Client: The target is an HMA domain-containing protein from Bacteroidota, with this sequence: MELLLFRTDIKSKKKVKSLKPTFNNHSEIIKWSIDLEDIDNVLRIEATKKLSEEDVIKLVQLKGFYIKILPD

The starting nanobody, numbered sequentially along its chain, is: QVKLQESGGGLVQPGGSLRLSCASSVPISTFFFMGWYRQAPGKQRELVAGIFSRGYTGYADSVKGRFTISRDDAKNTVFLQMNSLTTEDTAVYYCNAGLRISSGSIDYWGQGTQVTVSS

Predicted starting complex, target first:
């Protein structure tokens, strides 16, 4: 079980809804959420060890959103 | 030394089709990700299609239903079938491969192939 955190520009419920098929149908993603009230719009992913931060970056970029690994 | 070589670009009329190929100098099973980015003049490079090591494929909304990514491991090649092309698809297309390493990942890039959709 791995916890992955990212800064994004996903600022609305409509944008979150556009990601639901990608994340909900991914076998290596256990849980996910986006904090719309946070200034960084943090994406939180609980995943298997088979899913890396780089995998998530590619998945989110395919939807046209900004994403960076959240160090601080 | 990883090398990626694109081919298949060119000039095509709207509504036409093209198939891009990206040949790798190493087995493509080496990469966690292979995909296609494109960059039109004056725009940022965007990821349009990708295939992950576990077989998942993903597409940008602008190309979904028209583009299909596939791989042939025996030929060390990834393909992008592009159908129903429009002038909005005009760009330089870059093959990308991601290699996982202990400290993260390394991206490898081809030199790019021009796709021009024009009547």
């Amino acid at each position: 079980m791995e916890l992955l955190l990212f800064r994004t520009d996903i600022k609305s419920k409509k944008k979150v809804k556009s990601l639901k098929p990608t994340f909900n149908n991914h076998s290596e993603i256990i849980k996910w959420s986006i904090d719309l009230e946070d200034i960084d719009n943090v994406l939180r992913i609980e995943a298997t060890k088979k899913l890396s931060e780089e995998d998530v970056i590619k998945l989110v970029q395919l939807k046209g959103f900004y994403i960076k690994i959240l160090p601080d | 030394q990883v090398k990626l070589q694109e081919s298949g670009g060119g000039l095509v009329q709207p509504g036409g089709s093209l198939r891009l190929s990206c040949a790798s100098s190493v087995p493509i099973s080496t990469f966690f990700f292979m995909g296609w980015y494109r960059q039109a003049p004056g725009k940022q490079r965007e990821l349009v299609a990708g295939i992950f090591s576990r077989g998942y494929t993903g597409y940008a909304d602008s190309v979904k239903g028209r583009f299909t990514i596939s791989r042939d491991d025996a030929k060390n090649t990834v393909f992008l079938q592009m159908n129903s092309l429009t002038t909005e698809d005009t760009a330089v297309y870059y093959c990308n491969a991601g290699l996982r390493i202990s400290s993260g990942s390394i991206d490898y890039w081809g030199q790019g192939t021009q796709v021009t959709v024009s009547s």

Consultant: All structures and effects here are computed, and none has been confirmed by experiment.

Client: What happens with Y to R at position 56, in the binder's CDR2?

Consultant: Y56 rests against the target's L59. The change is predicted to be harmless, and the starting design remains the template. R56 lies against target H26 instead, while binder R54 loses its contact with target K50, so gains and losses may cancel.

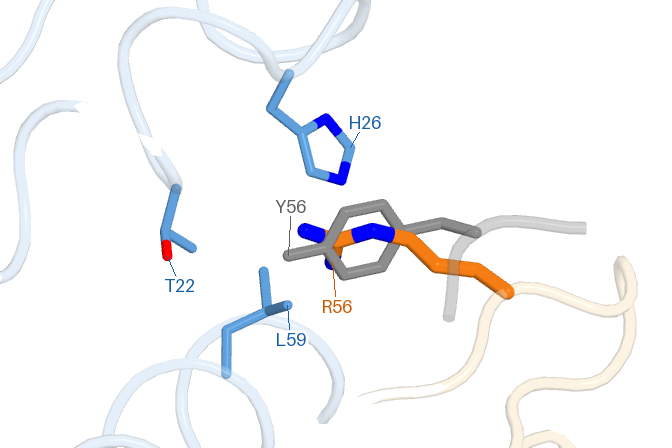
Y to R at position 56 near target T22, H26 and L59, with the old side chain gray, the new one orange and target residues blue. The close-ups each come from a single predicted structure, whose polar contacts are dashed; the description keeps to bonds found in a majority of the models.

Client: And F to D at position 52 with Y to S at position 56?

Consultant: F52, also in CDR2, lies across target D55, K58 and L59, and Y56 touches that same leucine. Predicted affinity falls. The mutant has no reliable placement, but losing both rings probably uncovers the leucine, and an aspartate could repel target D55.

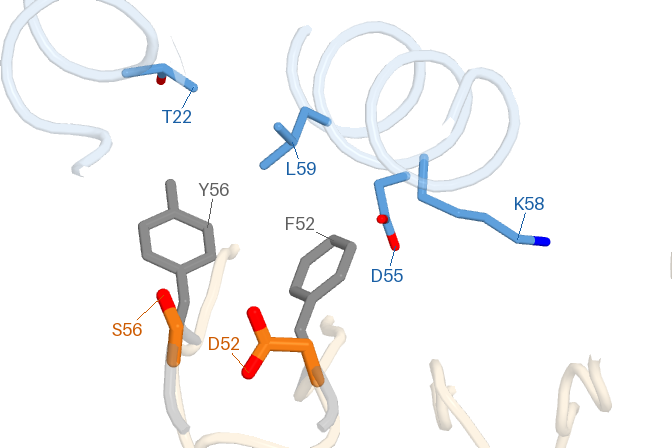
F to D at position 52 and Y to S at position 56, overlaid on the template's pose near target D55, K58 and L59.

Client: What about G to S at position 50?

Consultant: This CDR2 glycine only grazes target L62. Serine is expected to reduce affinity. The binding geometry becomes uncertain; perhaps there is no room for a side chain here.

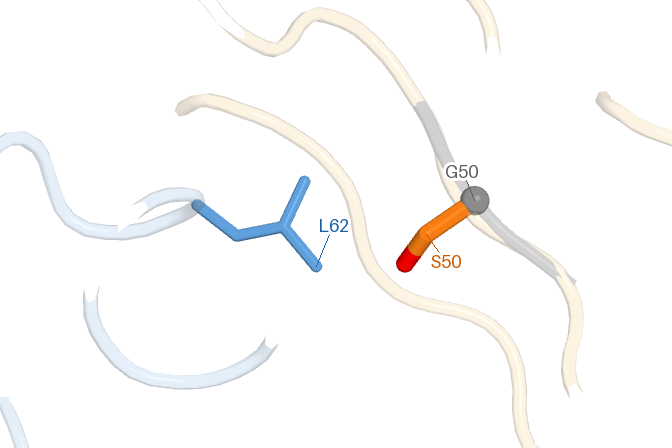
G to S at position 50, overlaid on the template's pose near target L62.

Client: How does F to V at position 33 fare?

Consultant: F33, in CDR1, presses against target K58. The change is predicted to be harmful, and no dependable pose emerges. A short, branched valine probably cannot cover the lysine's hydrocarbon stem as a flat ring does.

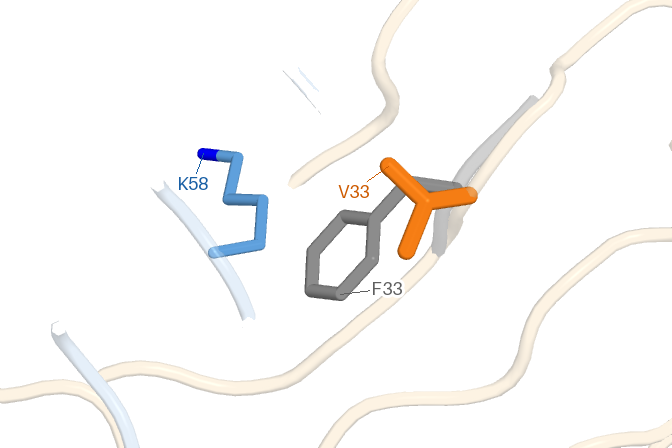
F to V at position 33, overlaid on the template's pose near target K58.

Client: Take F to H at position 32 with S to R at position 105.

Consultant: F32 in CDR1 contacts target E54 and D55, and S105 in CDR3 touches E54. Predicted affinity falls, with the pose unresolved. Arginine might seem to suit an acidic patch, but fit may matter more than charge. Either change could be responsible.

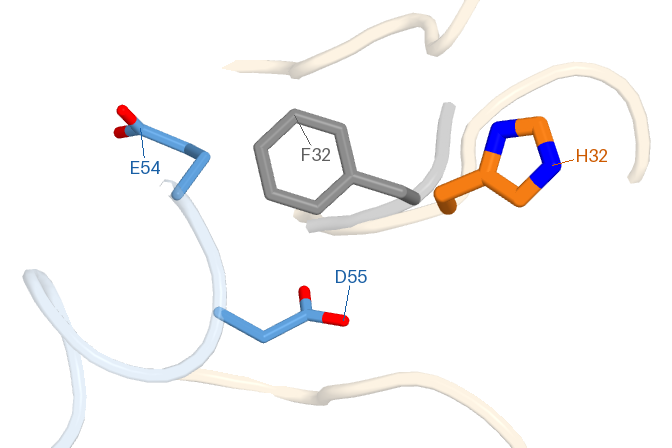
F to H at position 32, beside target E54 and D55.

Client: What of F to W at position 52 with G to Y at position 58?

Consultant: F52 covers target D55, K58 and L59, while binder G58 brushes target L62. This mutant is expected to reduce affinity, and its placement is unclear. Both changes add bulk, so crowding is plausible, especially where glycine stood.

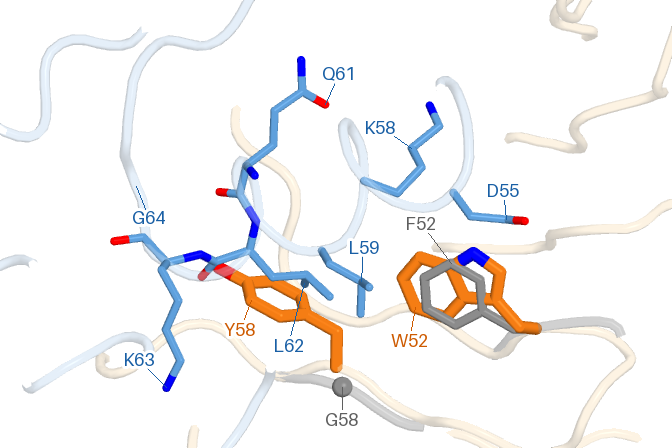
F to W at position 52 and G to Y at position 58, overlaid on the template's pose near target D55, K58, L59 and L62.

Client: Suppose Y to R at position 56 comes with Y to L at position 59.

Consultant: Y56 sits on target L59, and binder Y59, in CDR2, just reaches target L62. Predicted affinity rises, and this mutant becomes the template. R56 meets target H26, the new leucine still only skims L62, and binder F52 gains contact with L62. Since R56 alone makes no difference, the leucine seems to tip the balance, perhaps by letting CDR2 settle differently.

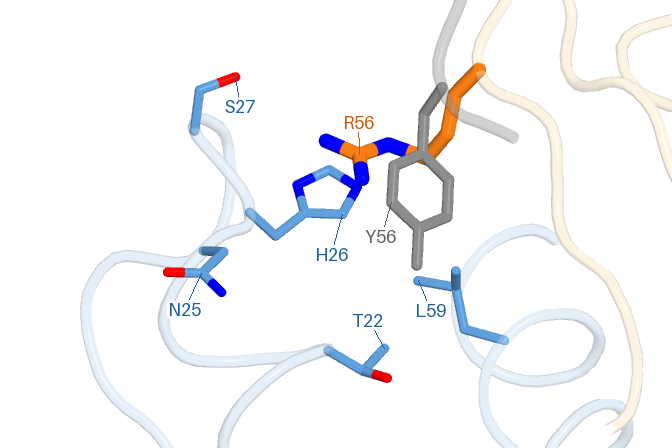
Y to R at position 56, near target T22, H26 and L59.

Client: On that template, what does F to W at position 33 do?

Consultant: It replaces the ring lying against target K58. Predicted affinity falls sharply, leaving no trustworthy pose. With valine also disfavored, the site appears to need a particular size and shape.

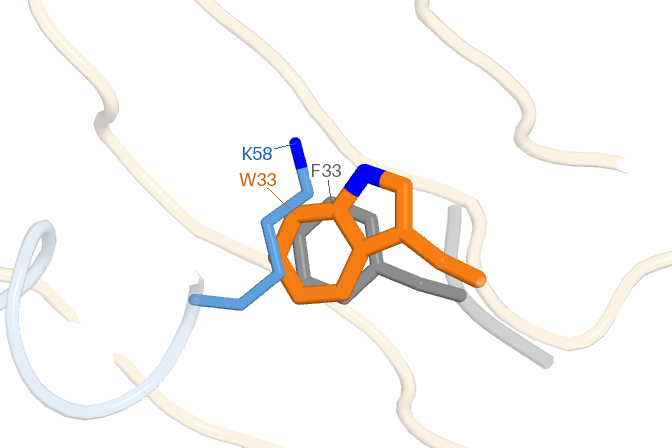
F to W at position 33, beside target K58.

Client: And F to D at position 33 with R to Y at position 100?

Consultant: F33 contacts target K58, while R100 in CDR3 hydrogen-bonds to target S52 and forms a salt bridge with D55. The pair is predicted to be very harmful. No firm pose results, but tyrosine cannot keep the salt bridge, and aspartate offers little nonpolar surface.

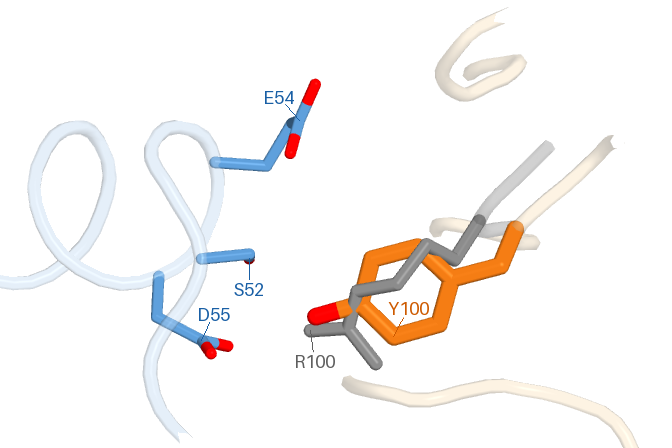
R to Y at position 100, overlaid on the template's pose near target S52, E54 and D55.

Client: What about F to R at position 33 with L to Y at position 59?

Consultant: F33 leans on target K58, and binder L59 lightly touches target L62. This is expected to reduce affinity greatly, and the pose is uncertain. Arginine could repel the lysine, and restoring tyrosine presumably gives back the earlier gain.

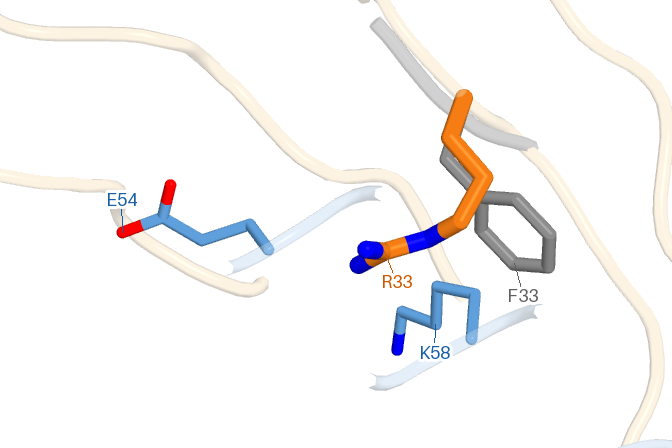
F to R at position 33, overlaid on the template's pose near target E54 and K58.

Client: How about L to F at position 59 with R to Y at position 100?

Consultant: Binder L59 skims target L62, and R100 bonds with target S52 and D55. Predicted affinity falls, without a clear pose. Losing the salt bridge is a likely cost, though the phenylalanine may contribute.

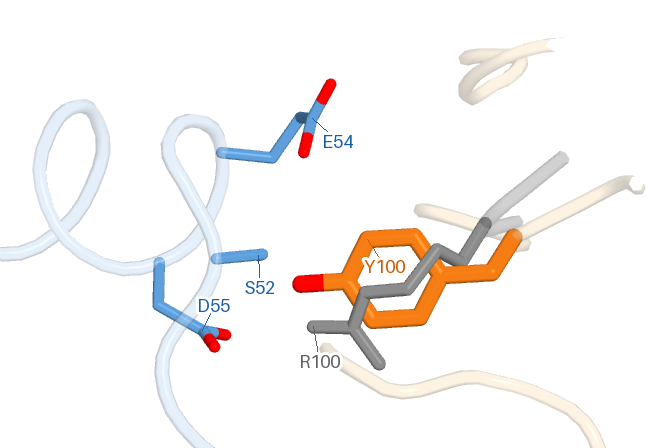
R to Y at position 100, overlaid on the template's pose beside target S52, E54 and D55.

Client: Consider F to L at position 52 with R to K at position 54.

Consultant: In this template F52 spans target K58, L59 and L62, while binder R54 has only glancing contact with target E28 and K50. Predicted affinity falls steeply. The mutant cannot be placed reliably, and I suspect the lost ring, since it touches more of the target.

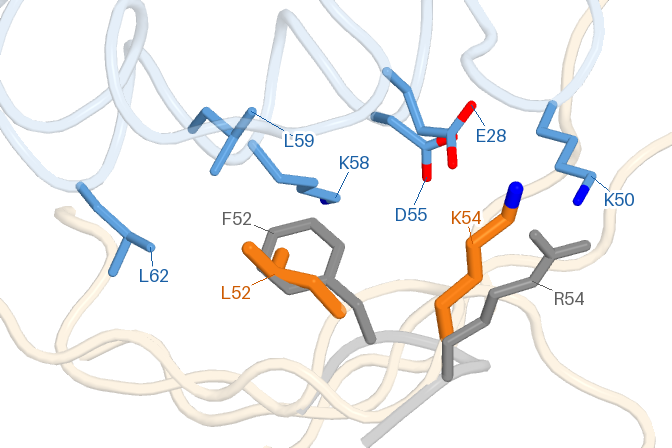
F to L at position 52 and R to K at position 54, overlaid on the template's pose near target E28, K50, K58, L59 and L62.

Client: And F to L at position 33 with L to Y at position 59?

Consultant: The old residues meet target K58 and, faintly, L62, respectively. The mutant is predicted to be severely harmful, with its geometry unsettled. Hydrophobicity alone may not suffice at position 33, although the restored tyrosine clouds that reading.

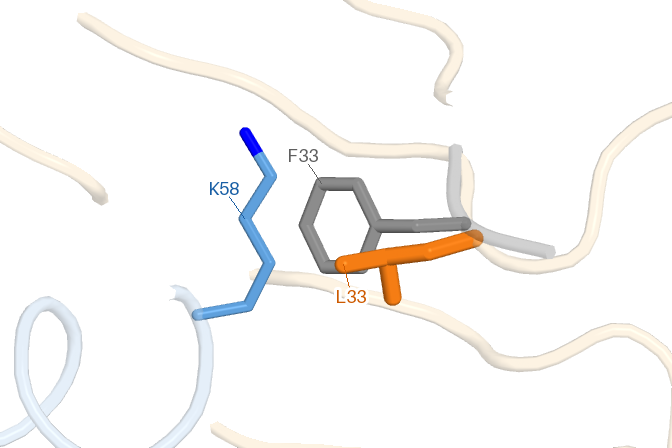
F to L at position 33, overlaid on the template's pose near target K58.

Client: What about F to W at position 52 with S to A at position 105?

Consultant: F52 lies over target K58, L59 and L62, and S105 touches target E54. The pair is expected to enhance affinity and becomes the template. W52 keeps those contacts and adds a hydrogen bond to target D55, which phenylalanine cannot donate. A105 still touches E54 and hydrogen-bonds to it through the backbone. Either could help, and the earlier loss with W52 may stem from its partner, Y58.

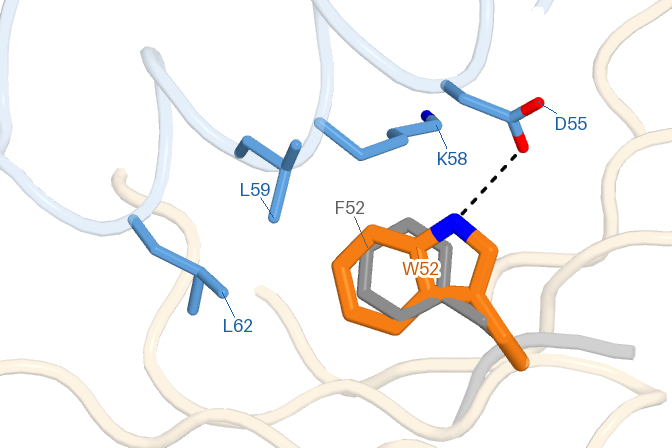
F to W at position 52, beside target D55, K58, L59 and L62.

Client: Now R to K at position 56 with A to S at position 105?

Consultant: R56 here contacts target H26 and L59, and A105 has its contact and backbone bond with target E54. Predicted affinity holds about level, so the template stays. K56 makes no lasting contact, and S105 touches E54 without the bond. Those interactions seem dispensable, which points tentatively to W52 for the previous gain.

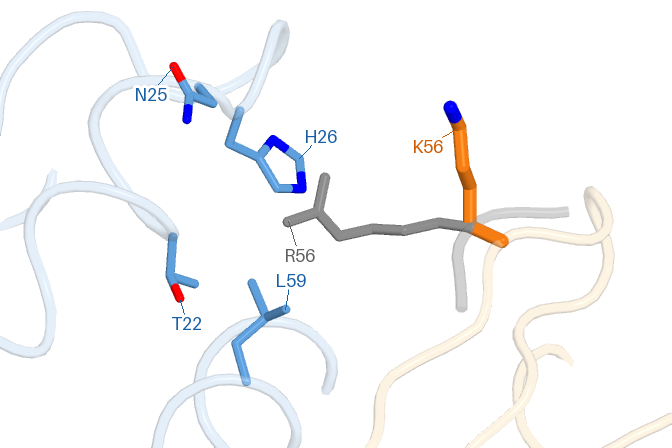
R to K at position 56, near target T22, H26 and L59.

Client: What does S to R at position 103 do?

Consultant: This CDR3 serine has no persistent contact with the target. The change is predicted to be helpful, making this mutant the template. The arginine has no stable partner either, so the contacts do not explain the gain.

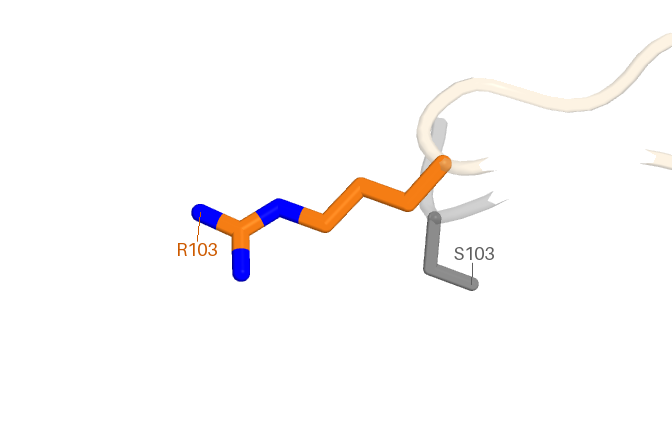
S to R at position 103, with no target residue close enough to be drawn.

Client: Which design is best overall?

Consultant: That mutant, carrying W52, R56, L59, R103 and A105. Its predicted affinity is far above the starting design's, though confidence in its interface is only moderate. Its sequence is: QVKLQESGGGLVQPGGSLRLSCASSVPISTFFFMGWYRQAPGKQRELVAGIWSRGRTGLADSVKGRFTISRDDAKNTVFLQMNSLTTEDTAVYYCNAGLRISRGAIDYWGQGTQVTVSS

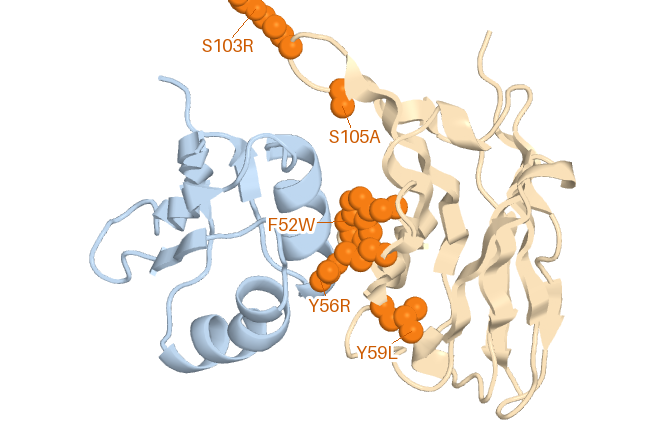
The whole final complex, with the target pale blue, the binder pale orange and side chains that differ from the start as orange spheres.

Client: So what does this target want from a binder?

Consultant: The predictions favor a close fit along the target's helical surface from E54 to K63. Target K58 is central, with binder F33 against it, hydrogen bonds from Y37 and N96, and a salt bridge from D107. Target L59 and L62 suit a broad ring at binder position 52, apparently best a tryptophan that also bonds to target D55, while framework L47 adds cover over L62. Binder R100 and D61 supply opposite charges for target D55 and K63, and F32 lies over target E54 and D55.

The predictions also favor leucine at binder position 59 and, for unclear reasons, arginine at 103, while position 56 is tolerant. They argue against replacing F33 or G50. Less certainly, because these changes come in pairs, they disfavor losing the ring at binder position 52, replacing F32 or R100, and adding bulk at 58 or 105.